The target was the probable GTP-binding protein EngB, from the Terrabacteria group. The binder's site lay on a mostly helical surface with adjoining loops, where hydrophobic side chains sat among glutamates, lysines and glutamines. All structures and binding outcomes described here were computed, not measured.

Target sequence: MIIKKARFITSAAKLSQCPDFNLPEIALLGRSNVGKSSFINGLTNNSKLAKTSNKPGKTRLINLFEFDEKYIVADLPGYGYAKVSKEIQNEWQKNLEEYLLKRDSLKLLVQFIDSRHEIQKNDLQMQEWLFHHKLDSIVIATKIDLTPKSKIQSKINELKKVTQREVLPFSTQNNRYNENIIKLIENSIL

Starting minibinder, 84 residues: MDEELERRVREVALRLLRRWFRHSKKHTGVAKVTLKDLKGRDVLFGITFLRQGDEAFAFVRPIAVDGKPPEESTPPIELRVVKQ

Modelled complex:
Amino acid sequence: MIIKKARFITSAAKLSQCPDFNLPEIALLGRSNVGKSSFINGLTNNSKLAKTSNKPGKTRLINLFEFDEKYIVADLPGYGYAKVSKEIQNEWQKNLEEYLLKRDSLKLLVQFIDSRHEIQKNDLQMQEWLFHHKLDSIVIATKIDLTPKSKIQSKINELKKVTQREVLPFSTQNNRYNENIIKLIENSIL
Amino acid sequence: MDEELERRVREVALRLLRRWFRHSKKHTGVAKVTLKDLKGRDVLFGITFLRQGDEAFAFVRPIAVDGKPPEESTPPIELRVVKQ
């Protein structure tokens, strides 16, 4: 199972710039460079889809995609980027929180954690914030193909314990993982 | 959550965080503690520990009240210690 039709729609800096599509929506959360673009491109079998939407301006934008004419995928700016001013960090945080709390069509949050590395403080802070606001989420463990096969299940189990969420593996090299993820998302929001 | 319950869970979680940081070499850990609130209800708290260099953190939240999911939102509780 793959996404057969996917397109980039638009970018928005904040909630007020996000159009109403009358479709259910998921949002992708994670640290910068955690693999969200590879996920979008892998699920859609389109190596240029997210790359095109991410290049202009280095501006921290919400990138909106339509999958199979069934739902919207909002690729949010990565959290925890330390190389910008505190004023810019606060503005991004405010815009992110406003989108997450007030976007009526948003049904599911998907948080990405790189399986090669130890979970970070900001990943756990994000999970605590989501629980505080009673926002539904799943976790995707990225880059699982770079983790020794004997350690994959223990890493997933660790992430389940510390996040208290459903955790699914993702790899650019394993279509079964992609099928399981698509099935879970569609069962959760359609 | 009432202020007295929050104070008590912070004290317990801080004690557990220090013990874990001293005796474990793991990057993460988990613990649970049950405390009674002012209404006599059993509140089960989940605690997640995180080691980062010479620091460690605990993230504490209620996960059940008398065996059922909590009805009200509570602010996250975050605790920090530095290596002795």

The starting binder met the target through four strands and nearby loops. Each design was made from the running best, at first this starting sequence, and compared with it.

The Leu50Glu substitution was predicted to reduce affinity for the target. Leu50, on the binder's second strand, had rested against the target's Ile119, Lys121 and Leu124, whereas the glutamate design could not be placed reliably. Although a lysine was nearby, a carboxylate was probably too costly to bury beside isoleucine and leucine. Leu50 stayed.

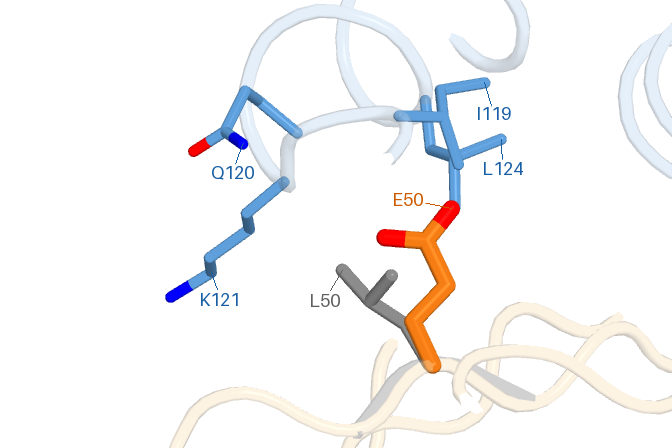
Leu50Glu laid onto the earlier pose, with the old side chain in gray, the new one in orange, and target residues Ile119, Gln120, Lys121 and Leu124 in blue. Each close-up shows one of several predicted models, with close polar atoms joined by dashes; the text counts only contacts that most of the models share.

If Arg61Gln went ahead, the prediction was that the running best would remain the better binder. Arg61, on the third strand, had formed a salt bridge with the target's Glu128 and leaned against its Phe131. Glutamine can form hydrogen bonds but is shorter and uncharged, so loss of the charge pair was a likely cause. The design had no dependable binding arrangement and was dropped.

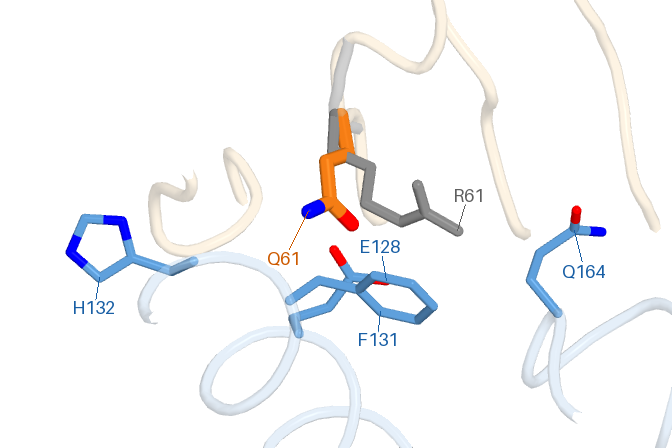
Arg61Gln laid onto the earlier pose, with target residues Glu128, Phe131, His132 and Gln164.

Summary line: Arg61Tyr and predicted binding to the target. Direction: downward. An aromatic ring might in principle have suited the target's Phe131, but tyrosine offered no positive charge to its Glu128. The binder's placement again became uncertain, suggesting that a ring could not make up for the salt bridge. Arginine was retained.

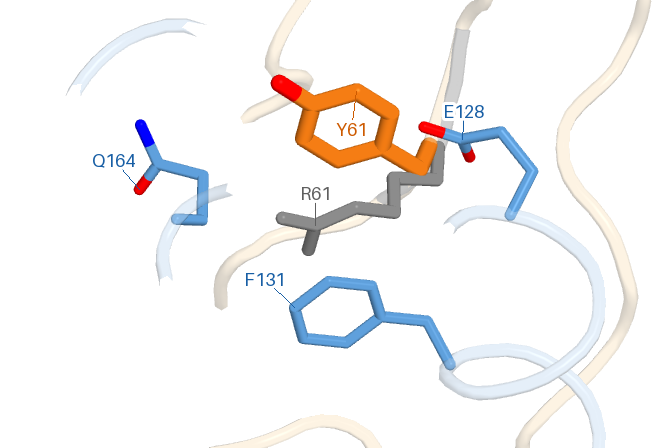
Arg61Tyr laid onto the earlier pose, with target residues Glu128, Phe131 and Gln164.

The Glu78Lys change hurt modelled binding. From the fourth strand, Glu78 had made a salt bridge to the target's Lys121 and a hydrogen bond to its Gln125. Reversing the charge presumably turned attraction to that lysine into repulsion, though the resulting complex was too uncertain for new contacts to be read. The replacement was discarded.

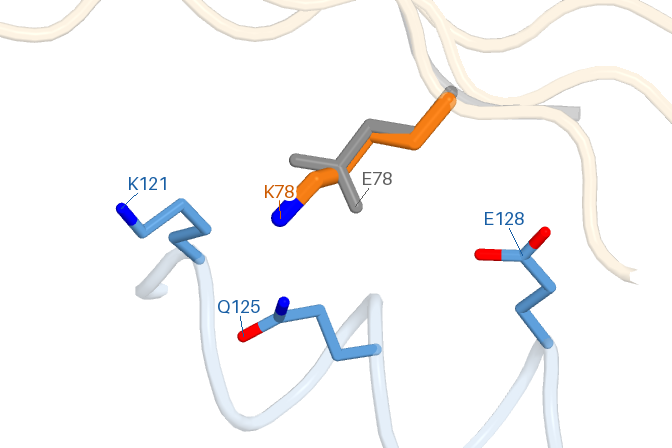
Glu78Lys, with target residues Lys121, Gln125 and Glu128.

With Val30Ile, the binder was expected to bind about as tightly as before. Both side chains reached from the first strand to the target's Lys161, so the extra carbon apparently added little to an existing contact. Elsewhere, the binder's Pro75 came into contact with the target's His132, without an evident net benefit. The starting design remained the running best.

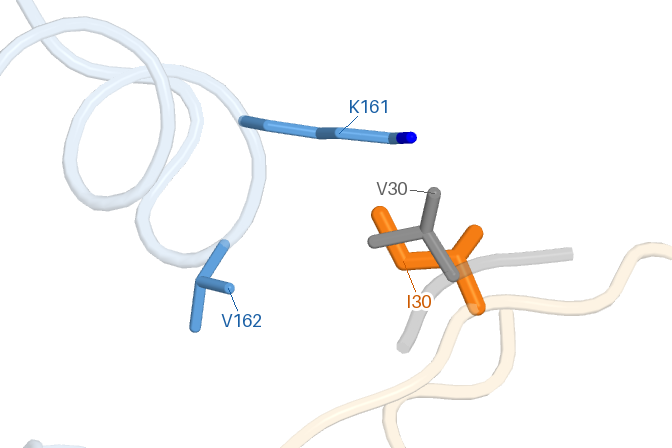
Val30Ile, with target residues Lys161 and Val162.

The Gly46Phe substitution greatly enhanced predicted affinity for the target. Glycine, which has no side chain, had made no lasting target contact from this second-strand position, while the new ring lay against the target's Gln164. In a binder loop, Ser73 gained a hydrogen bond to the target's His132, and Pro75 settled against the same histidine. The ring probably filled unused space at the interface and may have helped seat the loop as well. This design became the running best.

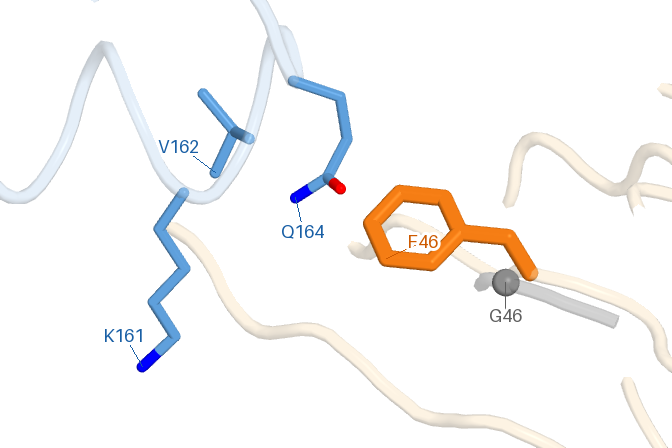
Gly46Phe, with target residues Lys161, Val162 and Gln164.

If Val9Ile went ahead, the running best was expected to be roughly matched as a binder. Position 9 lay in the binder's first helix, and neither side chain kept any regular contact with the target. A similar hydrophobic residue away from the interface had little apparent means of affecting binding, and Val9 was kept.

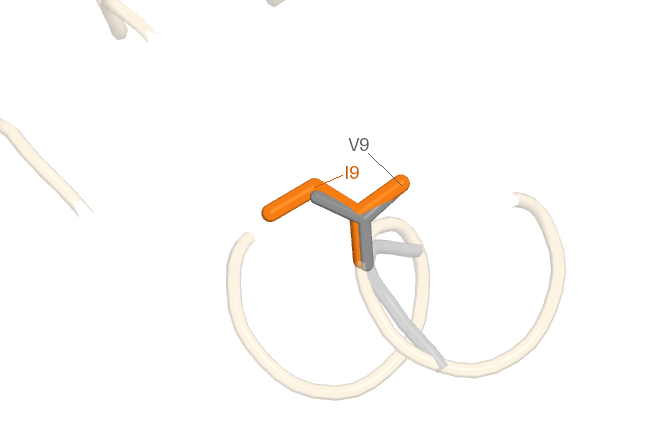
Val9Ile, with no target residue close enough to be drawn.

Summary line: Asp66Asn and computed binding to the target. Direction: essentially none. The replacement removed a negative charge from a binder loop while preserving the side chain's size. Neither residue engaged the target steadily, which likely explained why the charge mattered so little. It was not carried forward.

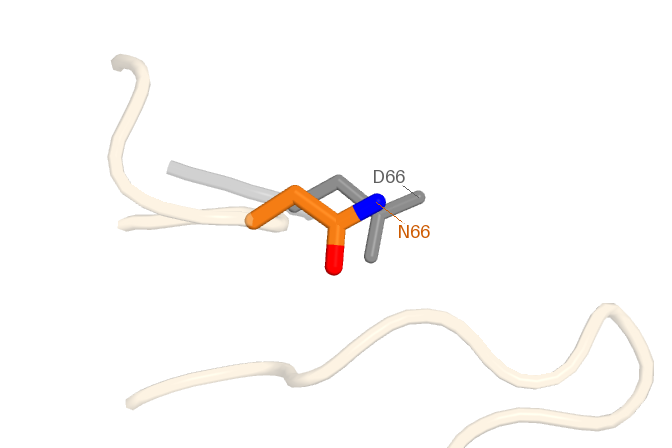
Asp66Asn, with no target residue near enough to appear.

The Arg8Lys change was about neutral for predicted binding. It exchanged one positive side chain for another in the first helix, with no persistent target contact before or after. That was consistent with a position outside the binding surface, and the running best was unchanged.

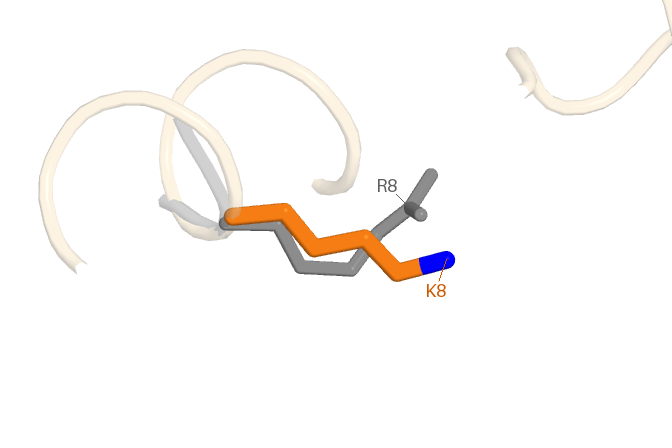
Arg8Lys, with no target residue within drawing range.

With Pro75Leu, the binder was expected to bind less tightly. Leucine still touched the target's His132, as proline had, but the binder's Ser73 lost its hydrogen bond to that side chain, and its Leu50 lost contact with the target's Ile119. Proline restricts the backbone, so it may have held this loop in a shape that supported contacts elsewhere. Pro75 stayed.

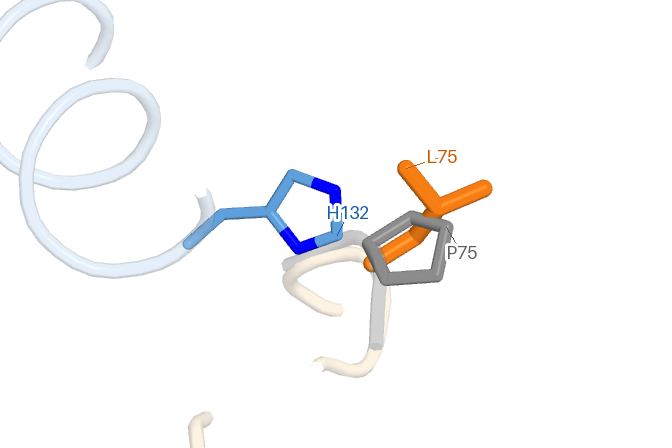
Pro75Leu, with target residue His132.

The Thr48Val substitution enhanced computed affinity for the target. On the second strand, both residues nestled against the target's Leu124 and Val162. Valine has nearly the shape of threonine but carries a methyl in place of the hydroxyl, which probably suited these nonpolar neighbours better. The gain came even though the binder's Pro75 no longer touched the target's His132, suggesting that this particular contact was dispensable. Val48 joined Phe46 in the new running best.

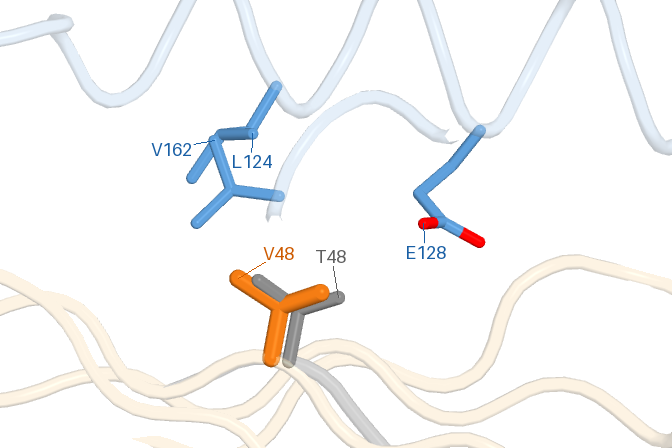
Thr48Val, with target residues Leu124, Glu128 and Val162.

If Phe46Asn went ahead, the running best was predicted to remain the better binder by far. The ring's contact with the target's Gln164 was gone, and the binder adopted a different pose, in which Asn46 hydrogen-bonded to the target's Thr10 and the backbone of its Ser11. A small polar side chain apparently could not sustain the earlier fit, and the new hydrogen bonds did not compensate. Phe46 was retained.

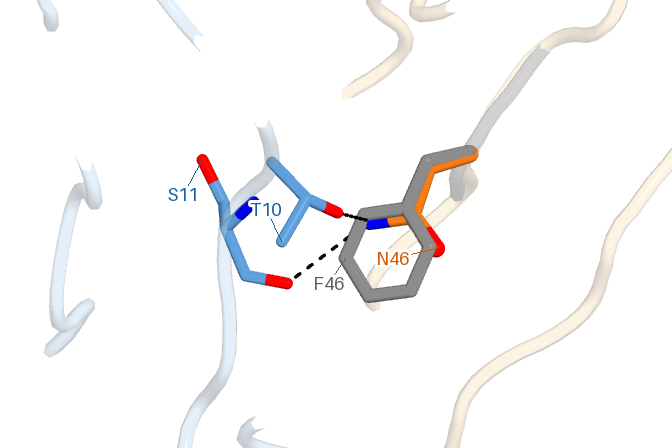
Phe46Asn, with the old binder laid onto the new pose and target residues Thr10 and Ser11.

Summary line: Arg61Tyr, now alongside Phe46 and Val48, and predicted binding to the target. Direction: sharply downward. Arginine had still paired with the target's Glu128 and lain against its Phe131, and with tyrosine no trustworthy complex emerged. The improved second strand evidently had not made the arginine expendable, and the design was set aside.

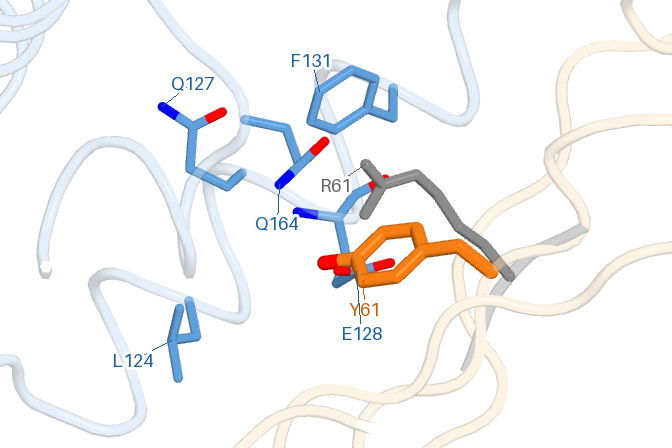
Arg61Tyr laid onto the earlier pose, with target residues Leu124, Gln127, Glu128, Phe131 and Gln164.

The Arg61Met change severely hurt predicted binding. Methionine resembles arginine's long nonpolar stem and might have reached the target's Phe131, but it could not form a salt bridge with Glu128 there. The binder's position on the target was left unresolved. Polar, aromatic and aliphatic replacements had all fallen short, pointing to the charged tip as the likely missing feature. Arg61 remained.

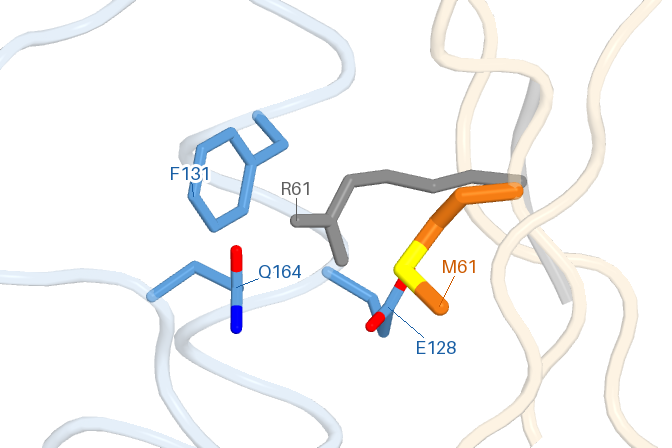
Arg61Met laid onto the earlier pose, with target residues Glu128, Phe131 and Gln164.

With Phe46Met, the binder was expected to bind less tightly. Methionine preserved the contact with the target's Gln164, so the contacts alone did not explain the drop. A flexible chain may have covered that surface less well than a flat, rigid ring. The loss was milder than with asparagine, consistent with a preference for nonpolar bulk, and the replacement was not kept.

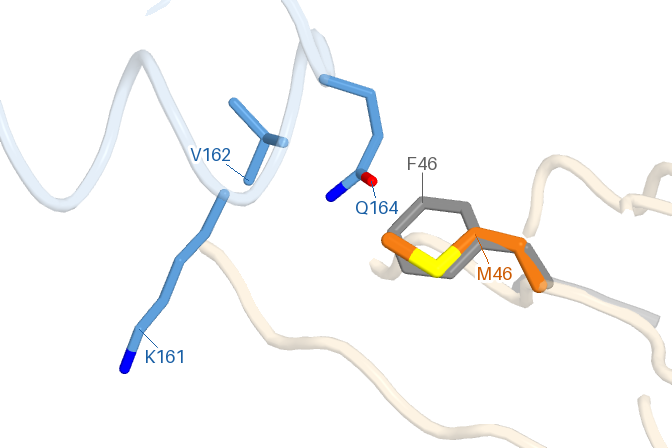
Phe46Met, with target residues Lys161, Val162 and Gln164.

The overall best design carried Gly46Phe and Thr48Val. It was predicted to bind far better than the starting design, and its interface was modelled with confidence.

Final sequence: MDEELERRVREVALRLLRRWFRHSKKHTGVAKVTLKDLKGRDVLFFIVFLRQGDEAFAFVRPIAVDGKPPEESTPPIELRVVKQ

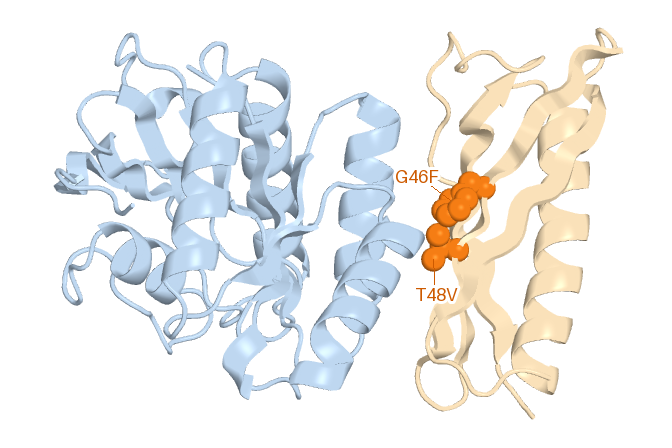
The whole final complex, with the target in pale blue, the binder in pale orange, and the side chains changed by Gly46Phe and Thr48Val as orange spheres.

For this target, the predictions favored a nonpolar row along the binder's second strand: an aromatic ring at 46 against the target's Gln164, valine at 48 against its Leu124 and Val162, and leucine at 50 against its Ile119, Lys121 and Leu124. They also favored complementary charges, with arginine at binder position 61 facing the target's Glu128 and glutamate at 78 facing its Lys121. Proline was preferred to leucine at 75, probably for the shape of the loop. The binder's His27, Thr28, Phe57, Phe59, Pro70, Ser73, Thr74 and Pro76 also contacted the target, but were never varied, so their preferences remained unknown.

Conservative replacements at binder positions 8, 9, 30 and 66 made little predicted difference. The predictions argued against glycine, a small polar residue or a flexible chain in place of the ring at 46, a hydroxyl at 48, a negative charge at 50, an uncharged residue at 61, and a positive charge at 78.